# Redesigning an antibody Fv against a ThiS family protein from Clostridia

Target (residues written without a prefix): MNITVQLYPPLKFPDGAEYHQLEVKEGLSIGDLLKRLEAEGAFGDYSYQAVFAMVENDVAINDYILKAGQTVKILLRPAGG

Starting Fv (heavy chain H:, light chain L:, each numbered sequentially): VH: QVHLQQSGAELMKPGASVKISCKATGYTFTKSILEWVKQRPGHGLEWLGEIFPIFSLAHYNEKFKGKATFTTDTSSNTAYMQLSSLTSEDSAVYYCSRWDASAGEYYWGQGTSVTVSS VL: DIVMTQATPSIPVTPGESVSISCRSNKSLVNADGSSELYWFLQRPGQSPRLLIFRASNRASGVPDRFSGSGSGTAFTLRISRVEAADVGIYFCLQGLGTTSTFGAGTKLELK

Here is the predicted structure of the unmutated complex.
């Protein structure tokens, strides 16, 4: 299935893009997506634990299971949050 | 019913600051994004940016960084936008808005007129 | 930034005619489900914008079926069949694909 991932500054994909469409397996969670993006270098020196995600403009927890065609927005959490 | 109620019109002097409000009802304020839009006569609509109320995080259109500041008060479900160092170019109607993708609905406040006189 | 262009600032129309309003982007607006993140609004004088079409072709609730959206990628059209006096106003397109949303400059629909 395909999803759209938007990274908010200072986060960026390794090619410098703000967003990409990604092919992912069905049943992928937000937590799994964040770990994959960390491994691909999208978070630079930040841990995947330092970010939060929005799905279709609503806050999503790490256990949330993605659906085809959804847009995921990923931002750094503020310090202490 | 989702409703966005904005504060009343503002008549301001150049160099001043103004803070306008957008009170949200009918949805979970902290879980959803709220946007700000500027409209000057003859210039159409300009997207100013958005607020992520869960952490009071703002994302600005670069054109308006330093001009507009977004904040929230989650105890009153209210978003605020402050405009600083006002000039005549800041004279506009300002809207708050919210896209609800699951409902297929785009909600708009009634608009707040800001007039900067010399 | 994604630049949205509405090349026609004004379209005069007679009630009962059909009209098309164009919007173009400098970058593809296609999202992961193959739809485009393109929205159409109508703003009547003295009113807030009203959503007509979301994701290029989906009519919003309460919008008559004489409004239809089409196009994909970089070129989009709003079609209004059998224009009514109540359809007068300014039509804006908006892209929602990037982290910075952008509006077209608007197309005013006015009676001849």
């Amino acid at each position: 299935m395909n999803i759209t991932v938007q990274l908010y500054p200072p986060l960026k994909f390794p090619d410098g893009a703000e967003y990409h469409q990604l092919e992912v397996k069905e049943g992928l969670s937000i937590g799994d997506l964040l770990k994959r993006l960390e491994a691909e270098g999208a978070f630079g020196d930040y841990s995947y634990q330092a970010v939060f995600a929005m799905v279709e403009n609503d806050v999503a927890i790490n256990d949330y299971i993605l659906k085809a065609g959804q847009t995921v927005k990923i931002l750094l959490r503020p310090a202490g949050g | 019913q989702v409703h966005l109620q904005q504060s009343g019109a503002e008549l301001m002097k150049p160099g001043a600051s103004v803070k306008i409000s957008c009170k949200a009802t009918g949805y979970t304020f902290t879980k959803s994004i709220l946007e700000w839009v500027k409209q000057r006569p003859g210039h159409g609509l300009e997207w100013l940016g958005e607020i992520f109320p869960i952490f009071s995080l703002a994302h600005y259109n670069e054109k308006f960084k330093g001009k507009a500041t977004f904040t929230t008060d989650t105890s009153s479900n209210t978003a605020y936008m402050q405009l600083s160092s006002l000039t005549s170019e800041d004279s506009a109607v300002y809207y708050c808005s919210r896209w609800d993708a699951s409902a297929g609905e785009y909600y708009w406040g009634q608009g707040t007129s800001v007039t900067v006189s010399s | 930034d994604i630049v949205m262009t509405q090349a026609t600032p004004s379209i005069p129309v007679t009630p009962g005619e059909s009209v098309s309003i164009s919007c173009r982007s400098n970058k593809s607006l296609v999202n992961a489900d193959g739809s485009s993140e393109l929205y159409w609004f109508l703003q009547r004088p003295g009113q807030s914008p009203r959503l007509l079409i979301f994701r290029a072709s989906n009519r919003a609730s309460g919008v008559p079926d004489r409004f239809s959206g089409s196009g994909s990628g970089t070129a989009f059209t709003l079609r209004i069949s059998r224009v009514e006096a109540a359809d007068v106003g300014i039509y804006f397109c908006l892209q929602g694909l990037g982290t910075t949303s952008t509006f077209g400059a608007g197309t005013k629909l006015e009676l001849k």

All structures, and all judgments of whether a change helped binding, were computed rather than measured.

## Round 1: H:A101P

H:A101, in CDR-H3, rested against the target's loop residue E56. With proline in its place, the target was predicted to be held more tightly.

H:P101 packed on both E56 and N57, although a salt bridge between H:E50 and K73 disappeared. The ring probably covered more of the target loop while stiffening CDR-H3. This design became the baseline.

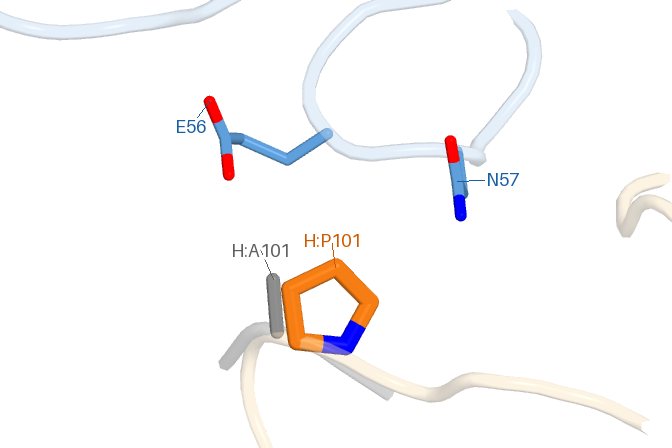
H:A101P near E56 and N57; close-ups show the old side chain in gray, the new in orange and target residues in blue. Here and below, any dashes link polar atoms that lie close in one sampled model; the text goes by what most predictions agree on, which may be fewer bonds.

## Round 2: L:D33S

L:D33, in CDR-L1, lay against G69. Predicted affinity after the change to serine stayed near that of the baseline.

Serine only grazed G69, and H:S32 lost a hydrogen bond to D58. Glycine offers no side chain for a carboxylate to pair with, so the aspartate may have contributed little. The baseline stood.

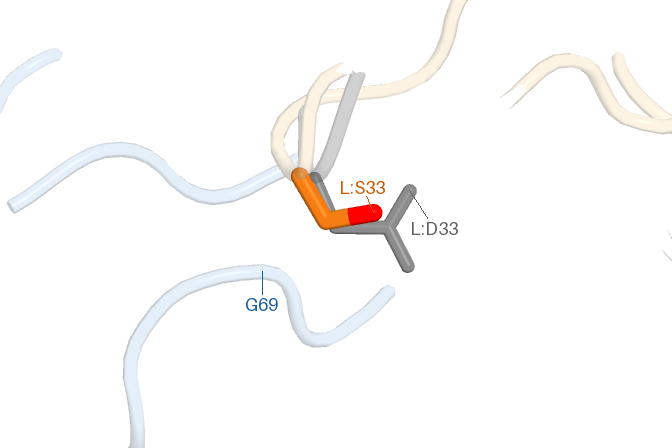
L:D33S near G69.

## Round 3: H:L57Y/L:K27L

H:L57, in CDR-H2, packed on the target's F52 and L75, while L:K27 had no lasting target contact. The predicted effect of the two changes was weaker binding.

Tyrosine packed on Y8 and L75 and hydrogen-bonded to the P9 backbone, but left F52; L:L27 stayed out of contact. Some packing appeared elsewhere, while the H:K31–V59 and H:S32–D58 hydrogen bonds vanished. The larger ring may have shifted the heavy chain. Neither change was kept.

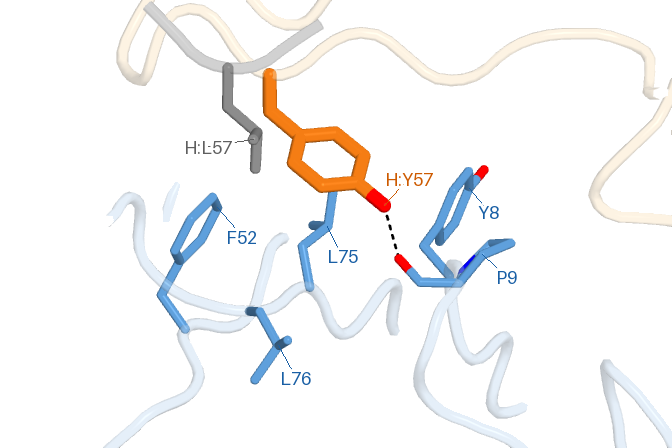
H:L57Y with Y8, P9, F52, L75 and L76.

## Round 4: H:S32N/H:L57G

H:S32, in CDR-H1, hydrogen-bonded to D58, and H:L57 covered F52 and L75. With asparagine and glycine substituted, the target was expected to be held far more weakly.

No reliable bound structure emerged, so any explanation was tentative. Glycine removed a hydrophobic side chain and may have loosened CDR-H2, but the asparagine could also have been responsible. The pair was dropped.

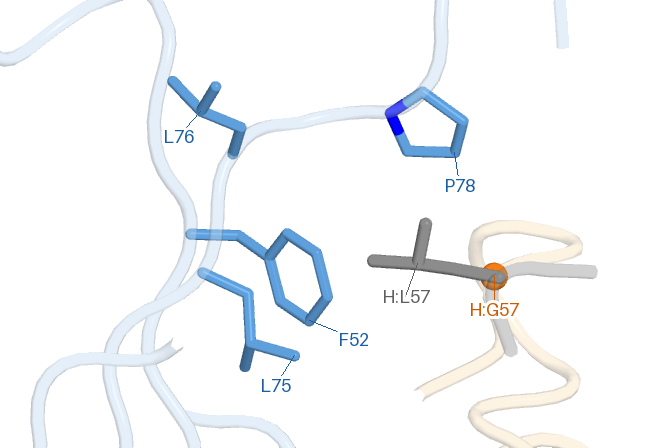
H:L57G with F52, L75, L76 and P78.

## Round 5: H:H59I/L:G98N

H:H59, in CDR-H2, packed on Y8, and L:G98, in CDR-L3, only brushed Q6 and Y19. Computed affinity after both changes fell below the baseline.

Isoleucine still packed on Y8, and asparagine brushed Q6 and E18. These contacts did not explain the decline, and neither change was retained.

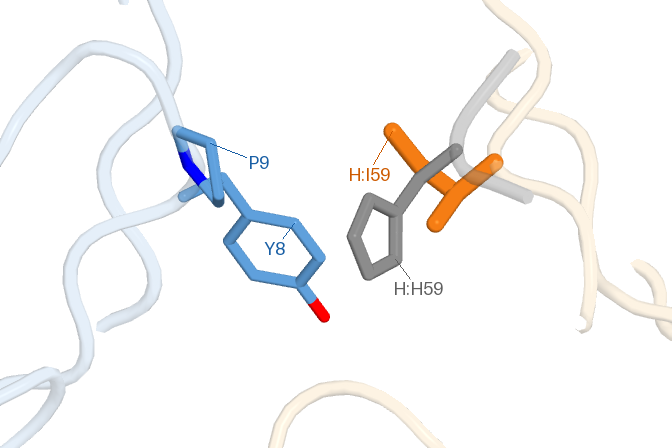
H:H59I near Y8 and P9.

## Round 6: L:A32P/L:T99S

L:A32, in CDR-L1, packed on N2, I3, T4 and Q21 and formed a backbone hydrogen bond with T4. L:T99, in CDR-L3, packed on Y8 and hydrogen-bonded to E18. The predicted effect of these changes was much weaker binding.

Proline, which has no backbone NH, lost the T4 bond and moved toward Y19 and H20. Serine made no stable contact, and the L:N31–Q21 and L:L97–Q6 backbone bonds disappeared. The light chain had apparently slipped along the target's strands, and the baseline was kept.

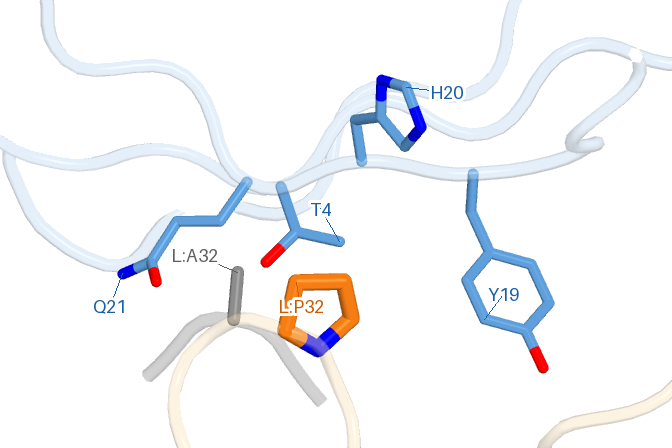
L:A32P with T4, Y19, H20 and Q21, the old binder overlaid on the new pose.

## Round 7: H:F55L/L:L97I

H:F55, in CDR-H2, packed on F52, R77 and P78. L:L97, in CDR-L3, packed on Y19 and made a backbone hydrogen bond to Q6. Once both were changed, the modelled grip on the target was tighter.

L:I97 preserved its predecessor's contacts, and H:L55 kept F52 and P78. H:L57 moved from F52 to P78, H:H59 reached P9, and the H:S32–D58 bond was lost. The smaller leucine may have let CDR-H2 settle more closely, but the credit could not be divided. Both changes entered the baseline.

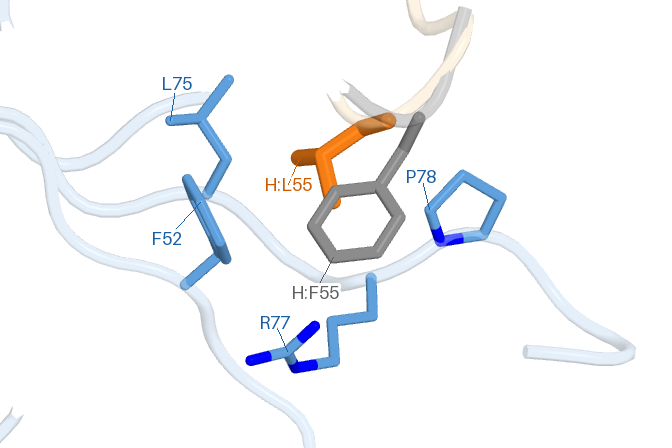
H:F55L with F52, L75, R77 and P78.

## Round 8: H:S102N

H:S102, in CDR-H3, made only glancing contact with E56. With asparagine there, the baseline's predicted affinity was roughly maintained.

The amide formed a hydrogen bond to D58. Such a bond may do little more than replace bonds to water, which would explain the lack of gain. Serine stayed.

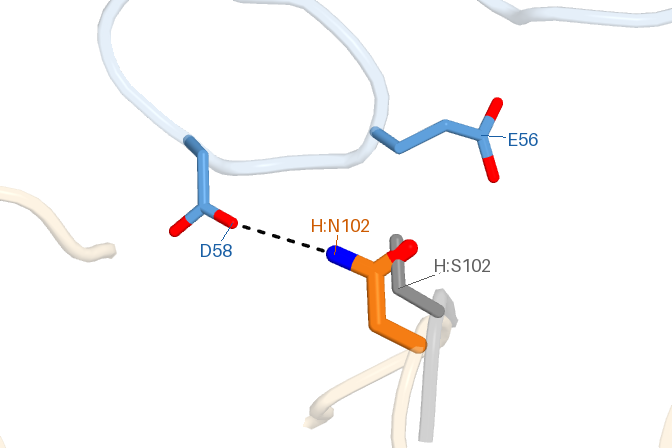
H:S102N near E56 and D58.

## Round 9: H:L57M/L:T99H

H:L57 now packed on L75 and P78, while L:T99 met Y8 and E18. Methionine and histidine at these sites were predicted to give far weaker binding.

Histidine retained the threonine's contacts and added a hydrogen bond to the L7 backbone. However, methionine lost L75, H:H59 left P9, and H:D100 came close to the similarly charged D58. Poorer packing and repulsion may have outweighed the new bond. The pair was discarded.

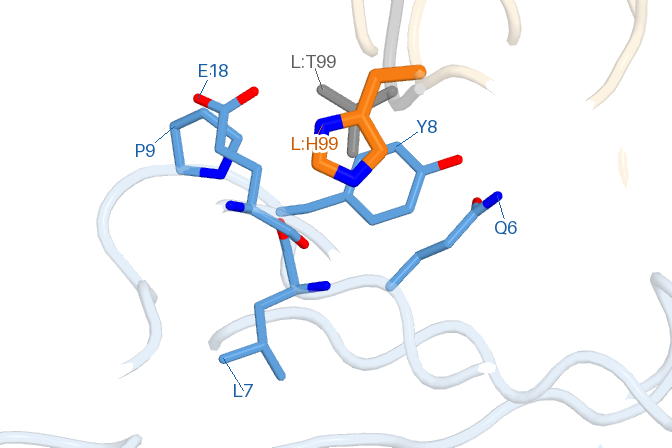
L:T99H with Q6, L7, Y8, P9 and E18.

## Round 10: H:F52W/H:P101Q

H:F52, in CDR-H2, sat against Y8, M54 and L75, and H:P101 against E56 and N57. With both replaced, the target was predicted to be held much more weakly.

The complex could not be modelled with confidence. Tryptophan may have been too large for the site, and glutamine gave up proline's rigidity, but both explanations remained conjecture. The baseline was unchanged.

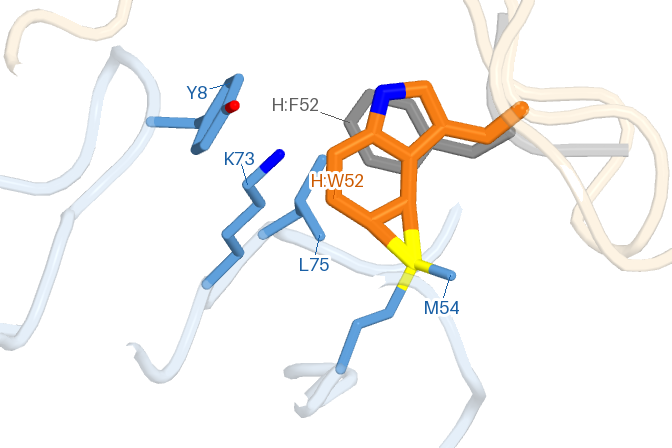
H:F52W with Y8, M54, K73 and L75.

## Round 11: L:N31L

L:N31, in CDR-L1, made a backbone hydrogen bond to Q21. Computed affinity with leucine there rose above the baseline.

The bond survived, and the new side chain packed on T4. L:D33 regained contact with G69, while L:T99 added packing on P9 and a backbone bond to E18. Leucine probably covered the nonpolar part of T4 and helped seat the light chain. The change was carried forward.

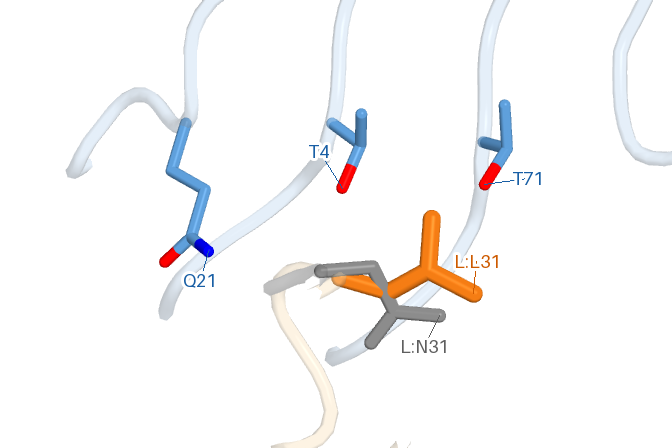
L:N31L with T4, Q21 and T71.

## Round 12: H:I54F/L:A32T

H:I54, in CDR-H2, packed on F52 and V59. L:A32 lay against N2, I3 and T4, with its backbone bonded to T4. The expected effect of enlarging both was weaker binding.

Phenylalanine kept the same partners, but threonine abandoned the first strand and hydrogen-bonded to Q21. L:L31 lost T4 and L:V30 lost its Q21 bond, although the heavy chain gained polar contacts with N57, D58 and K73. As with proline, a larger residue at L:32 seemed to displace CDR-L1. Neither change was adopted.

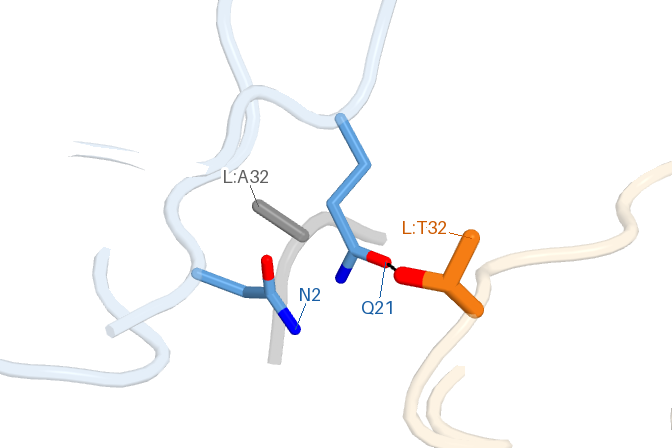
L:A32T with N2 and Q21, the old binder overlaid on the new pose.

## Round 13: L:S28T

L:S28, in CDR-L1, formed a backbone hydrogen bond with Y19. With threonine, the target was predicted to be held about equally tightly.

The same bond formed, and the extra methyl group found no partner, suggesting that the backbone did the work here. The baseline kept serine.

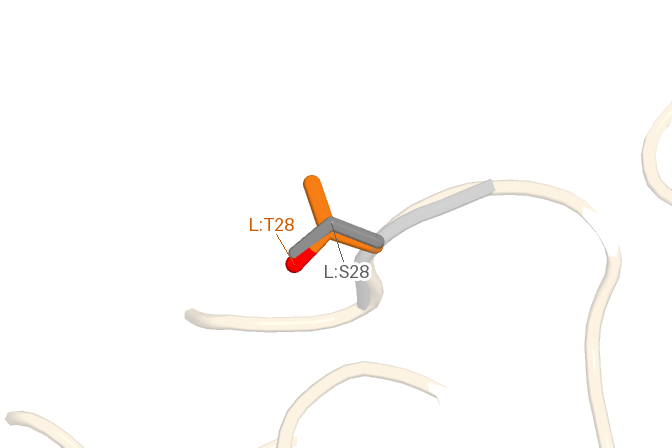
L:S28T, with no target residue near enough to be drawn.

## Round 14: H:L55I/L:T99R

H:L55 packed on F52 and P78. L:T99 packed on Y8, P9 and E18 and bonded to E18 through both backbone and side chain. Predicted affinity after these changes dropped far below the baseline.

Isoleucine retained the leucine's partners. Arginine lost Y8 and the side-chain bond to E18, and formed no salt bridge. The L:G96–Q6 bond and H:H59–P9 contact also disappeared. Threonine's compact shape probably suited the site better than a complementary charge did. Both changes were dropped.

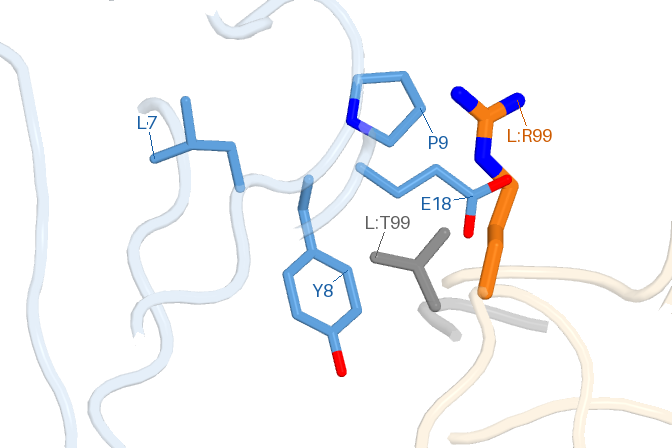
L:T99R with L7, Y8, P9 and E18.

## Round 15: H:K31R/L:G96S

H:K31, in CDR-H1, packed on V59, and their backbones were hydrogen-bonded. L:G96, in CDR-L3, made a backbone bond to Q6. The computed effect of changing both was stronger binding.

Arginine kept the lysine's contacts and added a salt bridge to D58 and a side-chain bond to the V59 backbone. Serine simply preserved the Q6 bond. The guanidinium group, able to engage several acceptors, was the more plausible source of the predicted gain, though the changes were made together. Both joined the baseline.

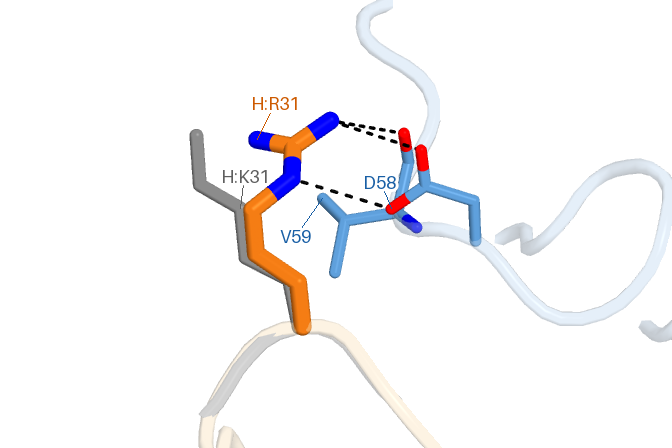
H:K31R near D58 and V59.

## Round 16: H:F52M/L:L31I

H:F52 packed on Y8, M54 and L75, while L:L31 packed on T4 and bonded to Q21. With methionine and isoleucine substituted, the modelled hold on the target was far weaker.

Methionine lost Y8, H:E50 stopped packing on Y8, and H:H59 left P9. Isoleucine only skimmed T4 and Q21. Both sites apparently required a particular shape as well as hydrophobicity. The baseline stood.

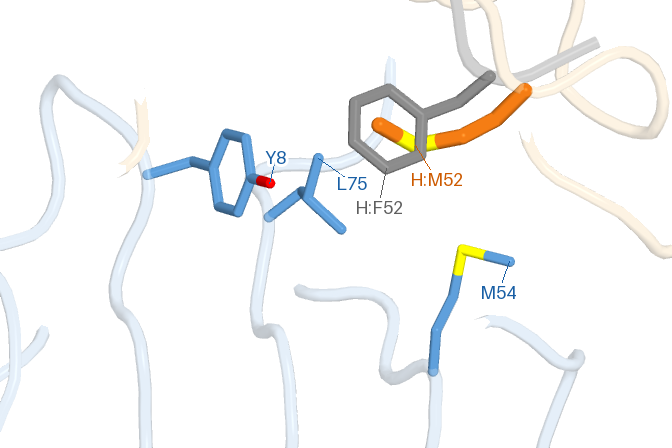
H:F52M with Y8, M54 and L75.

## Round 17: H:I33N/H:L57I

H:I33, in CDR-H1, packed on M54 and N57, and H:L57 on L75. Computed affinity following both changes was much lower than the baseline's.

Asparagine made only marginal contacts, and H:I57 exchanged L75 for F52 and P78. H:R31 stopped packing on V59, although H:S32 gained a bond to N57 and H:L55 reached R77. Uncovering the hydrophobic M54 and L75 was a plausible cause. The pair was rejected.

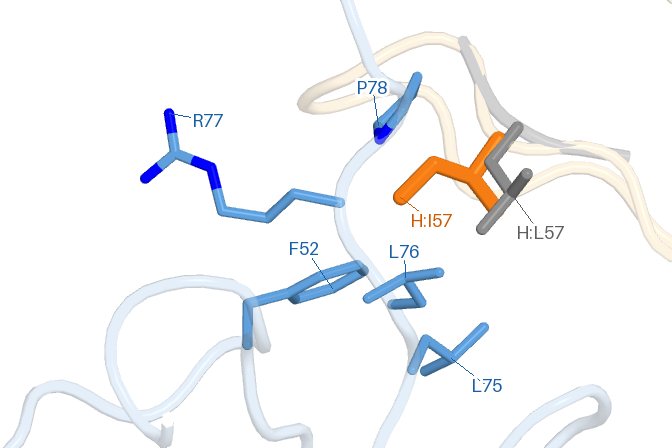
H:L57I with F52, L75, L76, R77 and P78.

## Round 18: H:R31G

H:R31 formed a salt bridge with D58 and both packed on and hydrogen-bonded to V59. The predicted effect of glycine here was weaker binding.

Only the bond between the two backbones remained. This single change supported a contribution from the arginine side chain, though it did not compare arginine with lysine. H:R31 was retained.

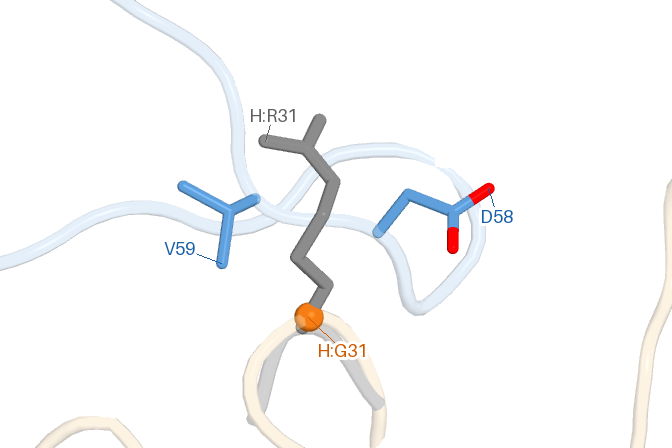
H:R31G near D58 and V59.

## The final design and the target's preferences

The best design was that of round 15, carrying H:K31R/H:F55L/H:A101P/L:N31L/L:G96S/L:L97I. It was predicted to bind far more strongly than the starting Fv, with a confidently modelled interface.

Final sequence: VH: QVHLQQSGAELMKPGASVKISCKATGYTFTRSILEWVKQRPGHGLEWLGEIFPILSLAHYNEKFKGKATFTTDTSSNTAYMQLSSLTSEDSAVYYCSRWDPSAGEYYWGQGTSVTVSS VL: DIVMTQATPSIPVTPGESVSISCRSNKSLVLADGSSELYWFLQRPGQSPRLLIFRASNRASGVPDRFSGSGSGTAFTLRISRVEAADVGIYFCLQSIGTTSTFGAGTKLELK

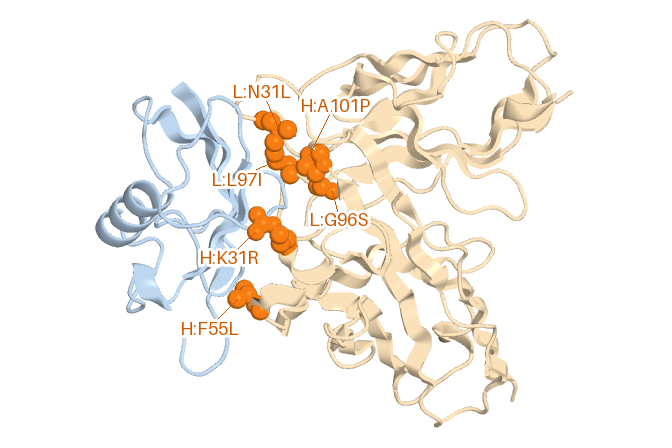
The final complex, with the target in pale blue, the binder in pale orange and changed side chains as orange spheres.

The predictions favored closely fitted hydrophobic residues over the target's Y8, F52, M54, V59, L75 and P78: phenylalanine at H:52, isoleucine at H:33 and H:54, and leucine at H:55 and H:57. Along the acidic E56–D58 loop, they favored proline at H:101 and arginine at H:31, with L:R55 paired to E56.

On the light chain, they favored preserving the backbone hydrogen bonds to T4, Q6, Y19 and Q21. That arrangement went with leucine at L:31, a small alanine at L:32, isoleucine against Y19 at L:97, and threonine between Y8 and E18 at L:99. Modest changes at L:28, L:33 and H:102 made little difference.

The models argued against enlarging L:32, stripping the side chain from H:31, or replacing H:F52, H:L57 or L:T99, even with similar residues, although all but the H:31 evidence came from paired changes. They also disfavored trading established packing or backbone pairing for a new hydrogen bond.